Side-chain replacements in a minibinder against a Nocardia acyl-CoA thioesterase

The target is an acyl-CoA thioesterase from Nocardia.

Target sequence: MGFALSITVSPEDIDGNGHMNQAVYLQYAERARWACLREGGLSQEKLLEAGVGPISLRVTIEFKQELFVGDEVTVTCDFAWDGKTHQTIQEIRKADGTVSAEIVGVGGLLDLTERRLVPDGARYFRDLAEDPTVFGLGRSA

Starting binder sequence: GEKEKKEVIKELEKLMRVLVKSFAFGLDFEILSIGYSSSYDPKENKKSYKVTFVVELVNGNVLEIDIYSSIKNGTFSGTSYEVRLIKLN

The predicted pose of the binder on its target:
Amino acid sequence: MGFALSITVSPEDIDGNGHMNQAVYLQYAERARWACLREGGLSQEKLLEAGVGPISLRVTIEFKQELFVGDEVTVTCDFAWDGKTHQTIQEIRKADGTVSAEIVGVGGLLDLTERRLVPDGARYFRDLAEDPTVFGLGRSA
Amino acid sequence: GEKEKKEVIKELEKLMRVLVKSFAFGLDFEILSIGYSSSYDPKENKKSYKVTFVVELVNGNVLEIDIYSSIKNGTFSGTSYEVRLIKLN
């Protein structure tokens, strides 16, 4: 079972049209990404001590279904790796399994001295995380 | 019209600012340009909008934010967004 964060849509998340504000979907996705990092035991401090920092290169969001106050959703967060970049693949799902939004991010680790992406971001995640399996990475030597 | 364009840009700027805040970890920025287009599909009674923001962060990085939104039968239908780092300083 992959990572998922449960959120109940609150009244403050609703816009004047009675639906969840479109910007709040992005906030849910961001909260889930941070929660996923915490679940794997990977901190920004560990990355900085290793001389790298996370950098976002691209994010795309597609809405499928509206959300309303009281809806219970889960926000998934899966990682896919491709050399110097990784994808974060997220869905916001309603309790009945309906996908409300799909979010795909592309990111990498910036070498803070060289000012370029490190060639193997997965190695940093594998080496620095307490549980790299949260990010789809093996623990094996 | 020009009134509709202003309202669409105003609404999508709110979303752009959240996207930039999330993407750029809250760094301040200024808007360099705003692109706007719209189209209408009478078959589906659907009005579609694309707004492109180009912004410069205080660290010199430049982002391009494309926001696609639509109104179908008088109700919002489908939105997608893309944020891209187009200059790394």
């Amino acid at each position: 079972m992959g990572f998922a964060l449960s959120i109940t849509v609150s009244p403050e998340d609703i816009d004047g049209n009675g639906h969840m504000n479109q910007a709040v979907y992005l906030q849910y996705a961001e909260r889930a990404r941070w929660a996923c990092l915490r679940e794997g035991g990977l901190s920004q401090e560990k990355l900085l001590e290793a001389g790298v920092g996370p950098i976002s290169l691209r994010v795309t969001i597609e809405f499928k279904q509206e959300l309303f106050v009281g809806d219970e959703v889960t926000v998934t967060c899966d990682f896919a790796w491709d050399g110097k970049t990784h994808q974060t693949i997220q869905e916001i799902r309603k309790a009945d399994g309906t996908v409300s939004a799909e979010i795909v991010g592309v990111g990498g680790l910036l070498d803070l001295t060289e000012r370029r992406l490190v060639p193997d971001g997965a190695r940093y995640f594998r080496d620095l995380a307490e549980d790299p399996t949260v990010f789809g990475l093996g623990r094996s030597a | 019209g020009e009134k509709e364009k202003k309202e669409v840009i105003k609404e999508l700027e709110k979303l752009m600012r959240v996207l930039v805040k999330s993407f750029a970890f809250g760094l301040d920025f200024e808007i360099l340009s705003i692109g706007y287009s719209s189209s209408y599909d009478p078959k589906e009674n659907k009005k579609s909008y694309k707004v492109t923001f180009v912004v410069e962060l205080v660290n010199g990085n430049v982002l391009e934010i494309d926001i696609y939104s639509s109104i179908k039968n008088g109700t919002f239908s489908g939105t997608s967004y893309e944020v891209r780092l187009i200059k790394l300083n």

Every structure and effect reported here rests on a computed prediction of the interface, not on measurement.

1. The first step is F23->M, in helix 1 of the binder, and the predicted verdict is destabilizing for binding. F23 lies against S56, L57, R58 and V59 on a strand of the target. With methionine, the binder cannot be placed reliably, so there are no new contacts to compare. Methionine is hydrophobic but narrow and flexible, and it may cover this patch less well than a flat, rigid ring. The starting design remains the running best.

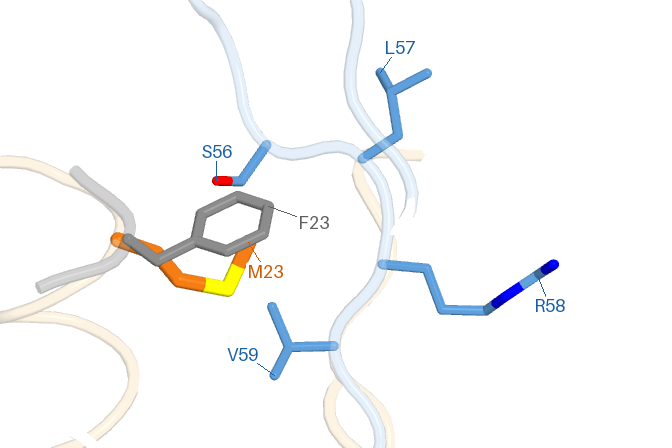
F23->M beside target S56, L57, R58 and V59, with the old side chain in gray, the new one in orange and the target's residues in blue. In every panel, a dashed line is a polar contact in that particular model; the description keeps to bonds found in a majority of the models.

2. At the same position, F23->Y is predicted to leave the binder holding the target far less tightly. Tyrosine keeps the ring that rests on target S56 through V59 and adds only a hydroxyl, yet no dependable bound arrangement emerges. A buried hydroxyl needs both room and a hydrogen-bond partner, and this site may lack one or both. F23 stays.

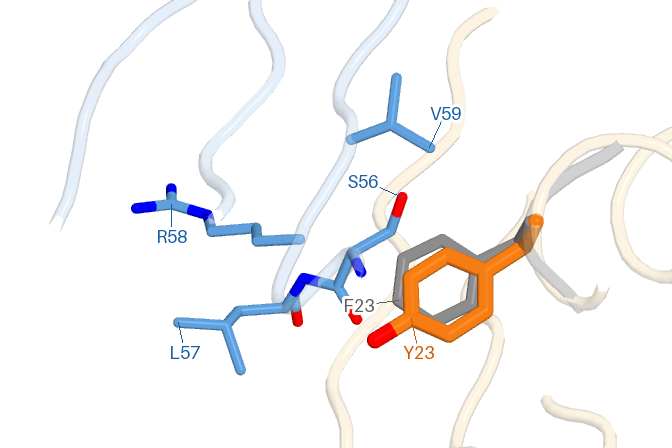
F23->Y overlaid on the earlier design's pose, with target S56, L57, R58 and V59.

3. For L15->I, earlier in binder helix 1, the computed binding outlook is strongly negative. L15 only grazes target Q22, and the variant's position on the target is uncertain, so the contacts do not explain a loss this large. Isoleucine branches at its beta carbon, next to the backbone, which generally suits a helix less well and could disturb the binder's own packing. L15 is retained.

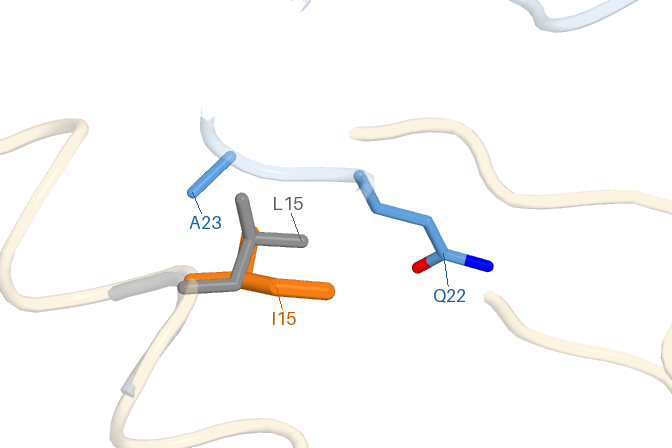
L15->I overlaid on the earlier design's pose, near target Q22 and A23.

4. As a result of S22->H in binder helix 1, much of the predicted affinity toward the target is lost. The small serine forms a hydrogen bond with E30, in a helical part of the target, whereas the histidine variant has no well-defined complex. Histidine can also form hydrogen bonds, so the likelier problem is that its ring is too bulky for the space. The binder keeps S22.

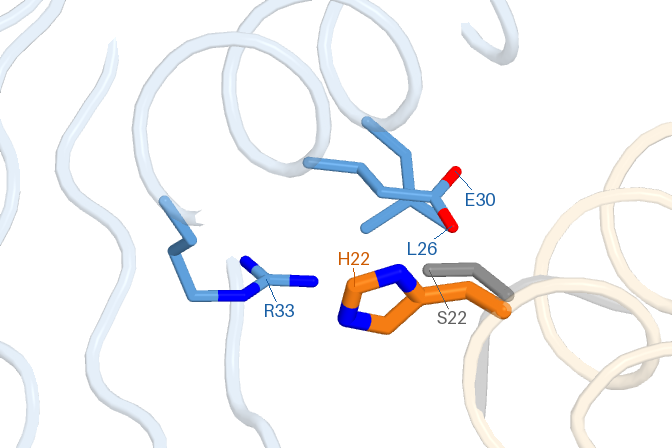
S22->H superimposed on the earlier design's pose, with target L26, E30 and R33.

5. In the F23->I variant, modelled recognition of the target is far poorer than in the running best. The replacement removes the helix 1 ring that covers target S56 through V59, and the prediction no longer settles on a placement. Together with the methionine and tyrosine results, this suggests that the site selects for a flat, wholly nonpolar ring, and that hydrophobicity alone is not enough. The replacement is dropped.

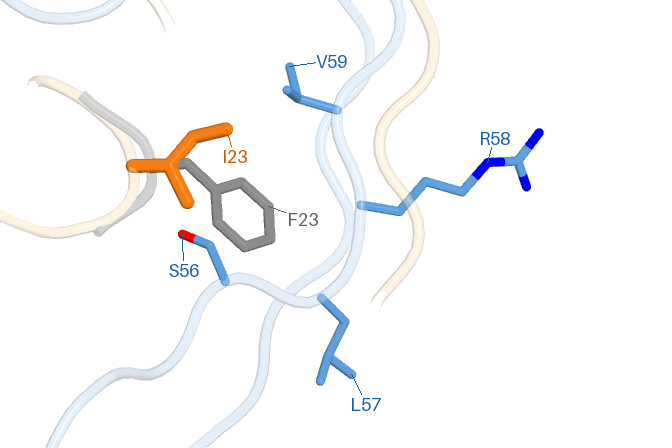
F23->I superimposed on the earlier design's pose, beside target S56 through V59.

6. The predicted affinity conferred by L85->P, in binder strand 4, trails that of the running best by a wide margin. L85 sets its side chain against target I55 and L57, and its backbone forms a hydrogen bond with that of L57. The variant gives no trustworthy complex to inspect. Proline lacks a backbone NH, fits strands poorly and has a shorter reach, so it plausibly harms both the strand pairing and the packing. L85 stays.

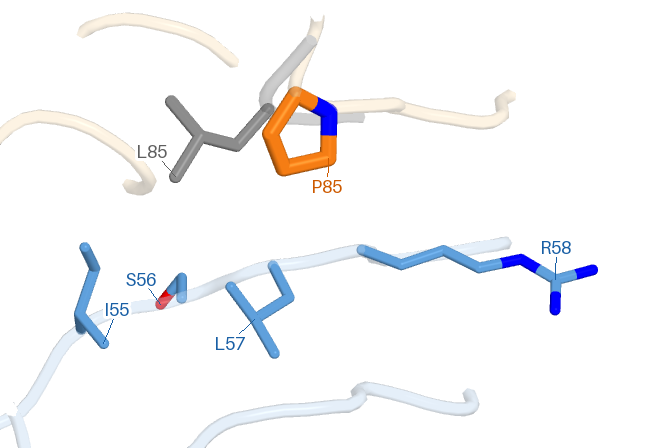
L85->P overlaid on the earlier design's pose, with target I55, S56, L57 and R58.

7. This step makes the replacement L19->K in binder helix 1, and the computed verdict is strongly destabilizing for binding. L19 makes a hydrophobic contact with target L26, while the lysine variant cannot be docked with any certainty. Burying a charge means stripping away its water, a cost that a leucine neighbour is unlikely to repay. The running best is unchanged.

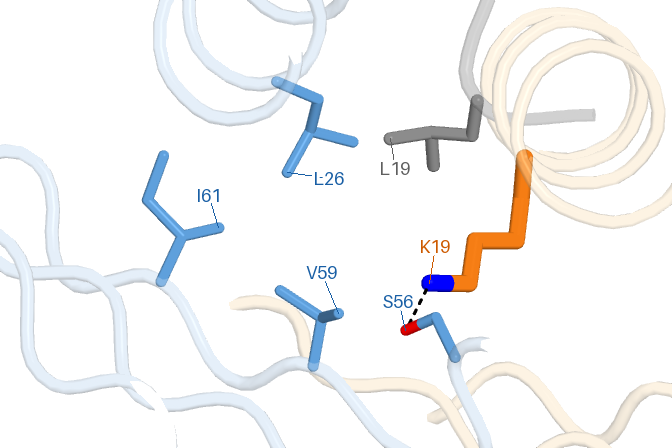
L19->K with target L26, S56, V59 and I61.

8. L88->D, in the loop at the binder's C terminus, is expected to leave the binder gripping the target much less tightly. L88 has only glancing contact with target I55, L110 and R115, and the variant's binding mode is unresolved. Aspartate might seem a good partner for the arginine, but the nonpolar neighbours may disfavor its charge. Such light contacts do not account for the size of the effect. L88 is kept.

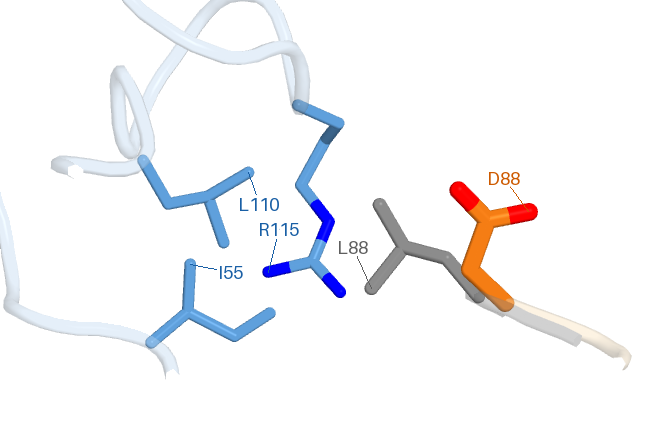
L88->D superimposed on the earlier design's pose, near target I55, L110 and R115.

9. For R84->E, in binder strand 4, the predicted binding outlook is positive. R84 lies against target R58, bringing like charges together. E84 preserves that packing and adds a salt bridge to R58, so the gain probably comes from turning a repulsion into an attraction. Side chains can pack well and still be mismatched in charge. E84 is carried forward in the new running best.

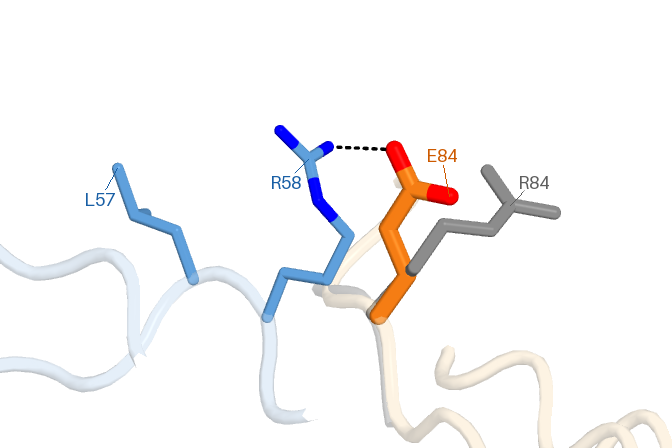
R84->E beside target L57 and R58.

10. As a result of F23->Y, now made with E84 in place, a large share of the modelled affinity is lost. In the running best, this helix 1 phenylalanine rests on target S56 and V59, and with tyrosine the binder again has no reliable placement. The better charge pairing on strand 4 does not rescue it, which suggests that the hydroxyl's problem is local. F23 remains.

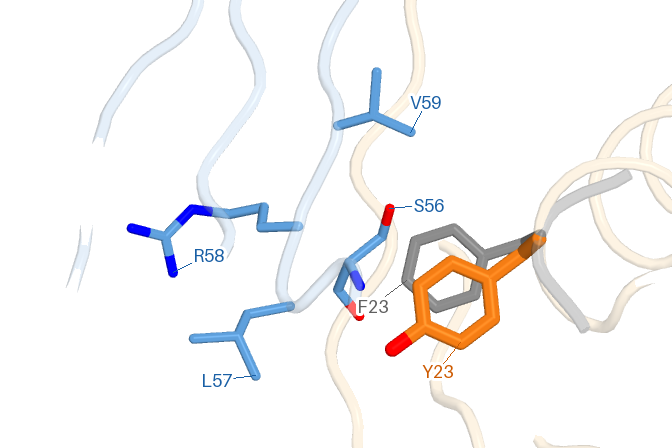
F23->Y overlaid on the pose of the earlier design, next to target S56 through V59.

11. In the Y81->F variant, predicted recognition of the target is about equal to that of the running best. Y81, in binder strand 4, contacts target L26, I61 and F63, pairs its backbone with I61, and forms a hydrogen bond from its hydroxyl to the backbone of target Q22. F81 keeps everything except the bond to Q22. That bond apparently adds little, perhaps because water serves both partners about as well. With no clear gain, Y81 stays.

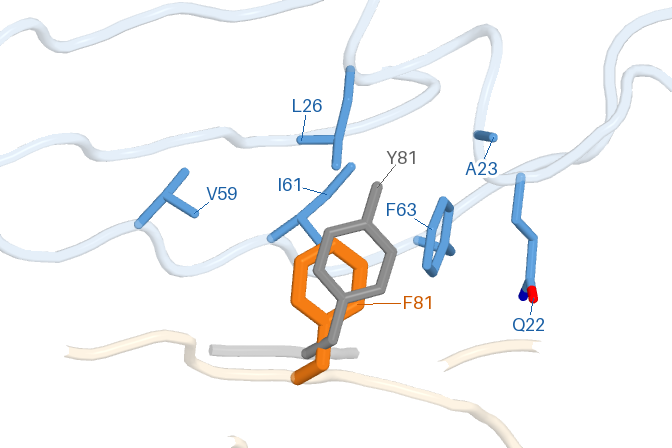
Y81->F among target Q22, A23, L26, V59, I61 and F63.

12. The computed affinity conferred by F25->H, in the binder loop after helix 1, exceeds that of the running best. F25 has no consistent contact with the target, whereas H25 just reaches target E30. Elsewhere, binder Y81 gains packing against target Q22. A polar ring able to donate a hydrogen bond plausibly suits the glutamate better than a phenyl ring does, though so faint a contact is only a partial explanation. H25 joins E84 in the running best.

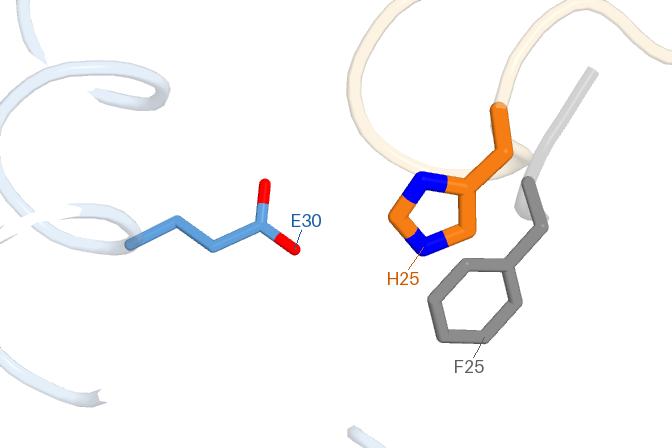
F25->H with target E30.

13. The replacement here is G78->V, in binder strand 4, and the predicted verdict is strongly stabilizing for binding. Glycine makes no lasting contact with the target, while valine nestles against target Q22 and F63. Other contacts shift too: binder T79 stops packing against Q22, binder S22 gains a hydrogen bond to target Q27, and binder E82 gains packing and a hydrogen bond with target T60. Valine probably fills unused space, and its preference for strands may also steady a backbone that glycine leaves flexible. V78 is carried forward with H25 and E84.

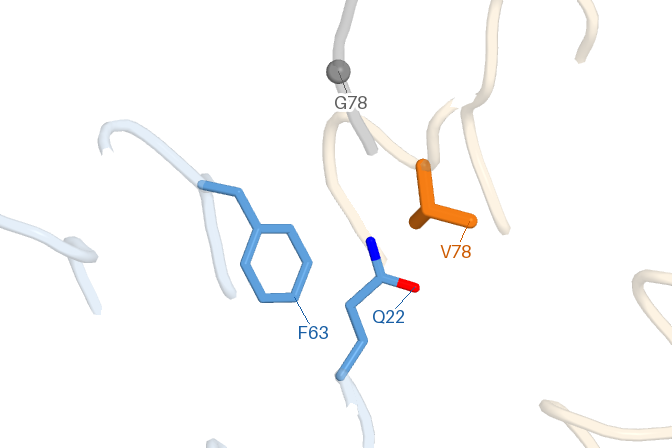
G78->V beside target Q22 and F63, with the old binder overlaid on the new pose.

14. L15->T, in binder helix 1, is predicted to leave the binder holding the target less tightly. In the current running best, L15 sits against target A23, but threonine makes no persistent contact. Binder S22 also loses its hydrogen bond to target Q27, and binder E82 its packing with target T60, although binder V83 gains contact with target V59. Threonine is shorter and more polar than leucine. It also shares the beta branch of the isoleucine in step 3, so both results fit a preference for leucine's shape in this helix. L15 stays.

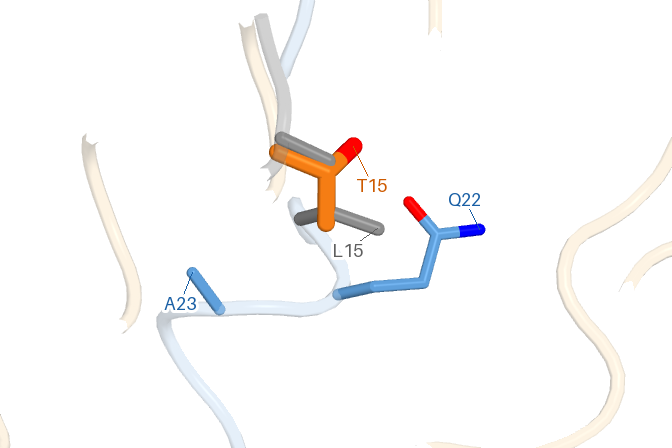
L15->T near target Q22 and A23.

15. For L19->F, a turn further along binder helix 1, the modelled binding outlook is strongly negative. L19 contacts target A23 and L26. Phenylalanine keeps these and reaches target Q22, and binder Y81 gains contact with L26. However, binder L15 comes away from A23, and the hydrogen bonds from binder S22 to target Q27 and from binder H25 to target E30, both present in the running best, disappear. The larger ring may wedge the helix away from the target, adding contact at one position at the expense of its neighbours. L19 is retained.

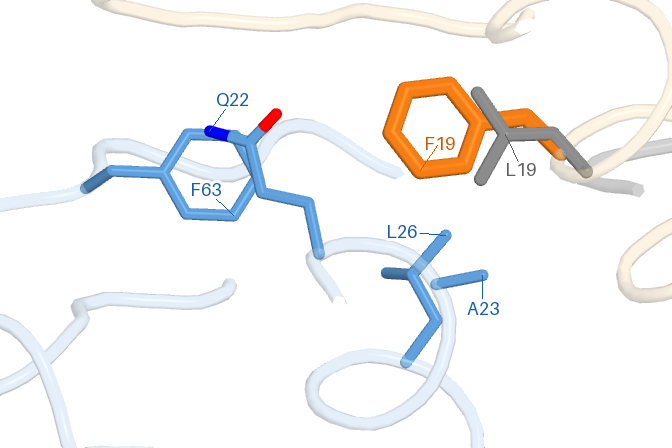
L19->F with target Q22, A23, L26 and F63.

16. As a result of Y81->L in binder strand 4, predicted affinity is neither gained nor lost to any clear degree. Leucine keeps the backbone pairing with target I61 and the packing against I61 and F63. It gives up tyrosine's packing and hydrogen bond with target Q22, and binder E82 loses its packing with target T60. Read alongside step 11, this suggests that a sizeable hydrophobic side chain is enough here, aromatic or not. The running best keeps Y81.

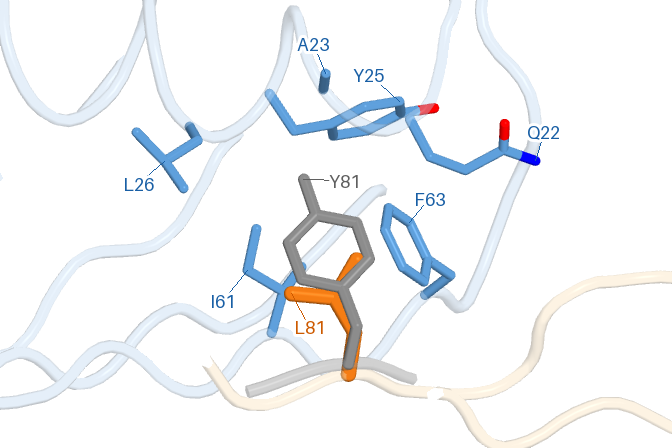
Y81->L among target Q22, A23, Y25, L26, I61 and F63.

The best design overall carries R84->E, F25->H and G78->V. It is predicted to bind far better than the starting design, and its interface is modelled with confidence.

Final binder sequence: GEKEKKEVIKELEKLMRVLVKSFAHGLDFEILSIGYSSSYDPKENKKSYKVTFVVELVNGNVLEIDIYSSIKNGTFSVTSYEVELIKLN

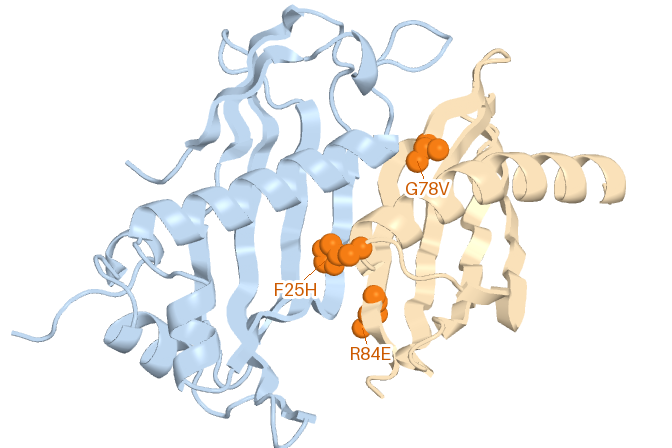
The whole final complex, with the target in pale blue, the binder in pale orange and the side chains that differ from the start as orange spheres.

The predictions favor a binder that pairs a strand with the target's strand from L57 to F63, through the backbones of binder positions 79, 81, 83 and 85. Along that strand they favor valine over glycine at 78, against target Q22 and F63, and leucine over proline at 85, against target I55 and L57. Binder position 81 accepts tyrosine, phenylalanine or leucine. Glutamates at binder positions 82 and 84 form salt bridges with target R58, and arginine at 84 fares worse.

On the binder's helix, the predictions favor a close match of size and shape: leucines at 15 and 19 against target A23 and L26, a small serine at 22 near target Q27, and phenylalanine at 23 over target S56 and V59. In the binder's loops, they favor histidine at 25 facing target E30 and leucine at 88 beside target I55. They argue against beta-branched residues at binder position 15, extra bulk at 19 or 22, lysine at 19, aspartate at 88, and exchanging F23 for methionine, isoleucine or even tyrosine.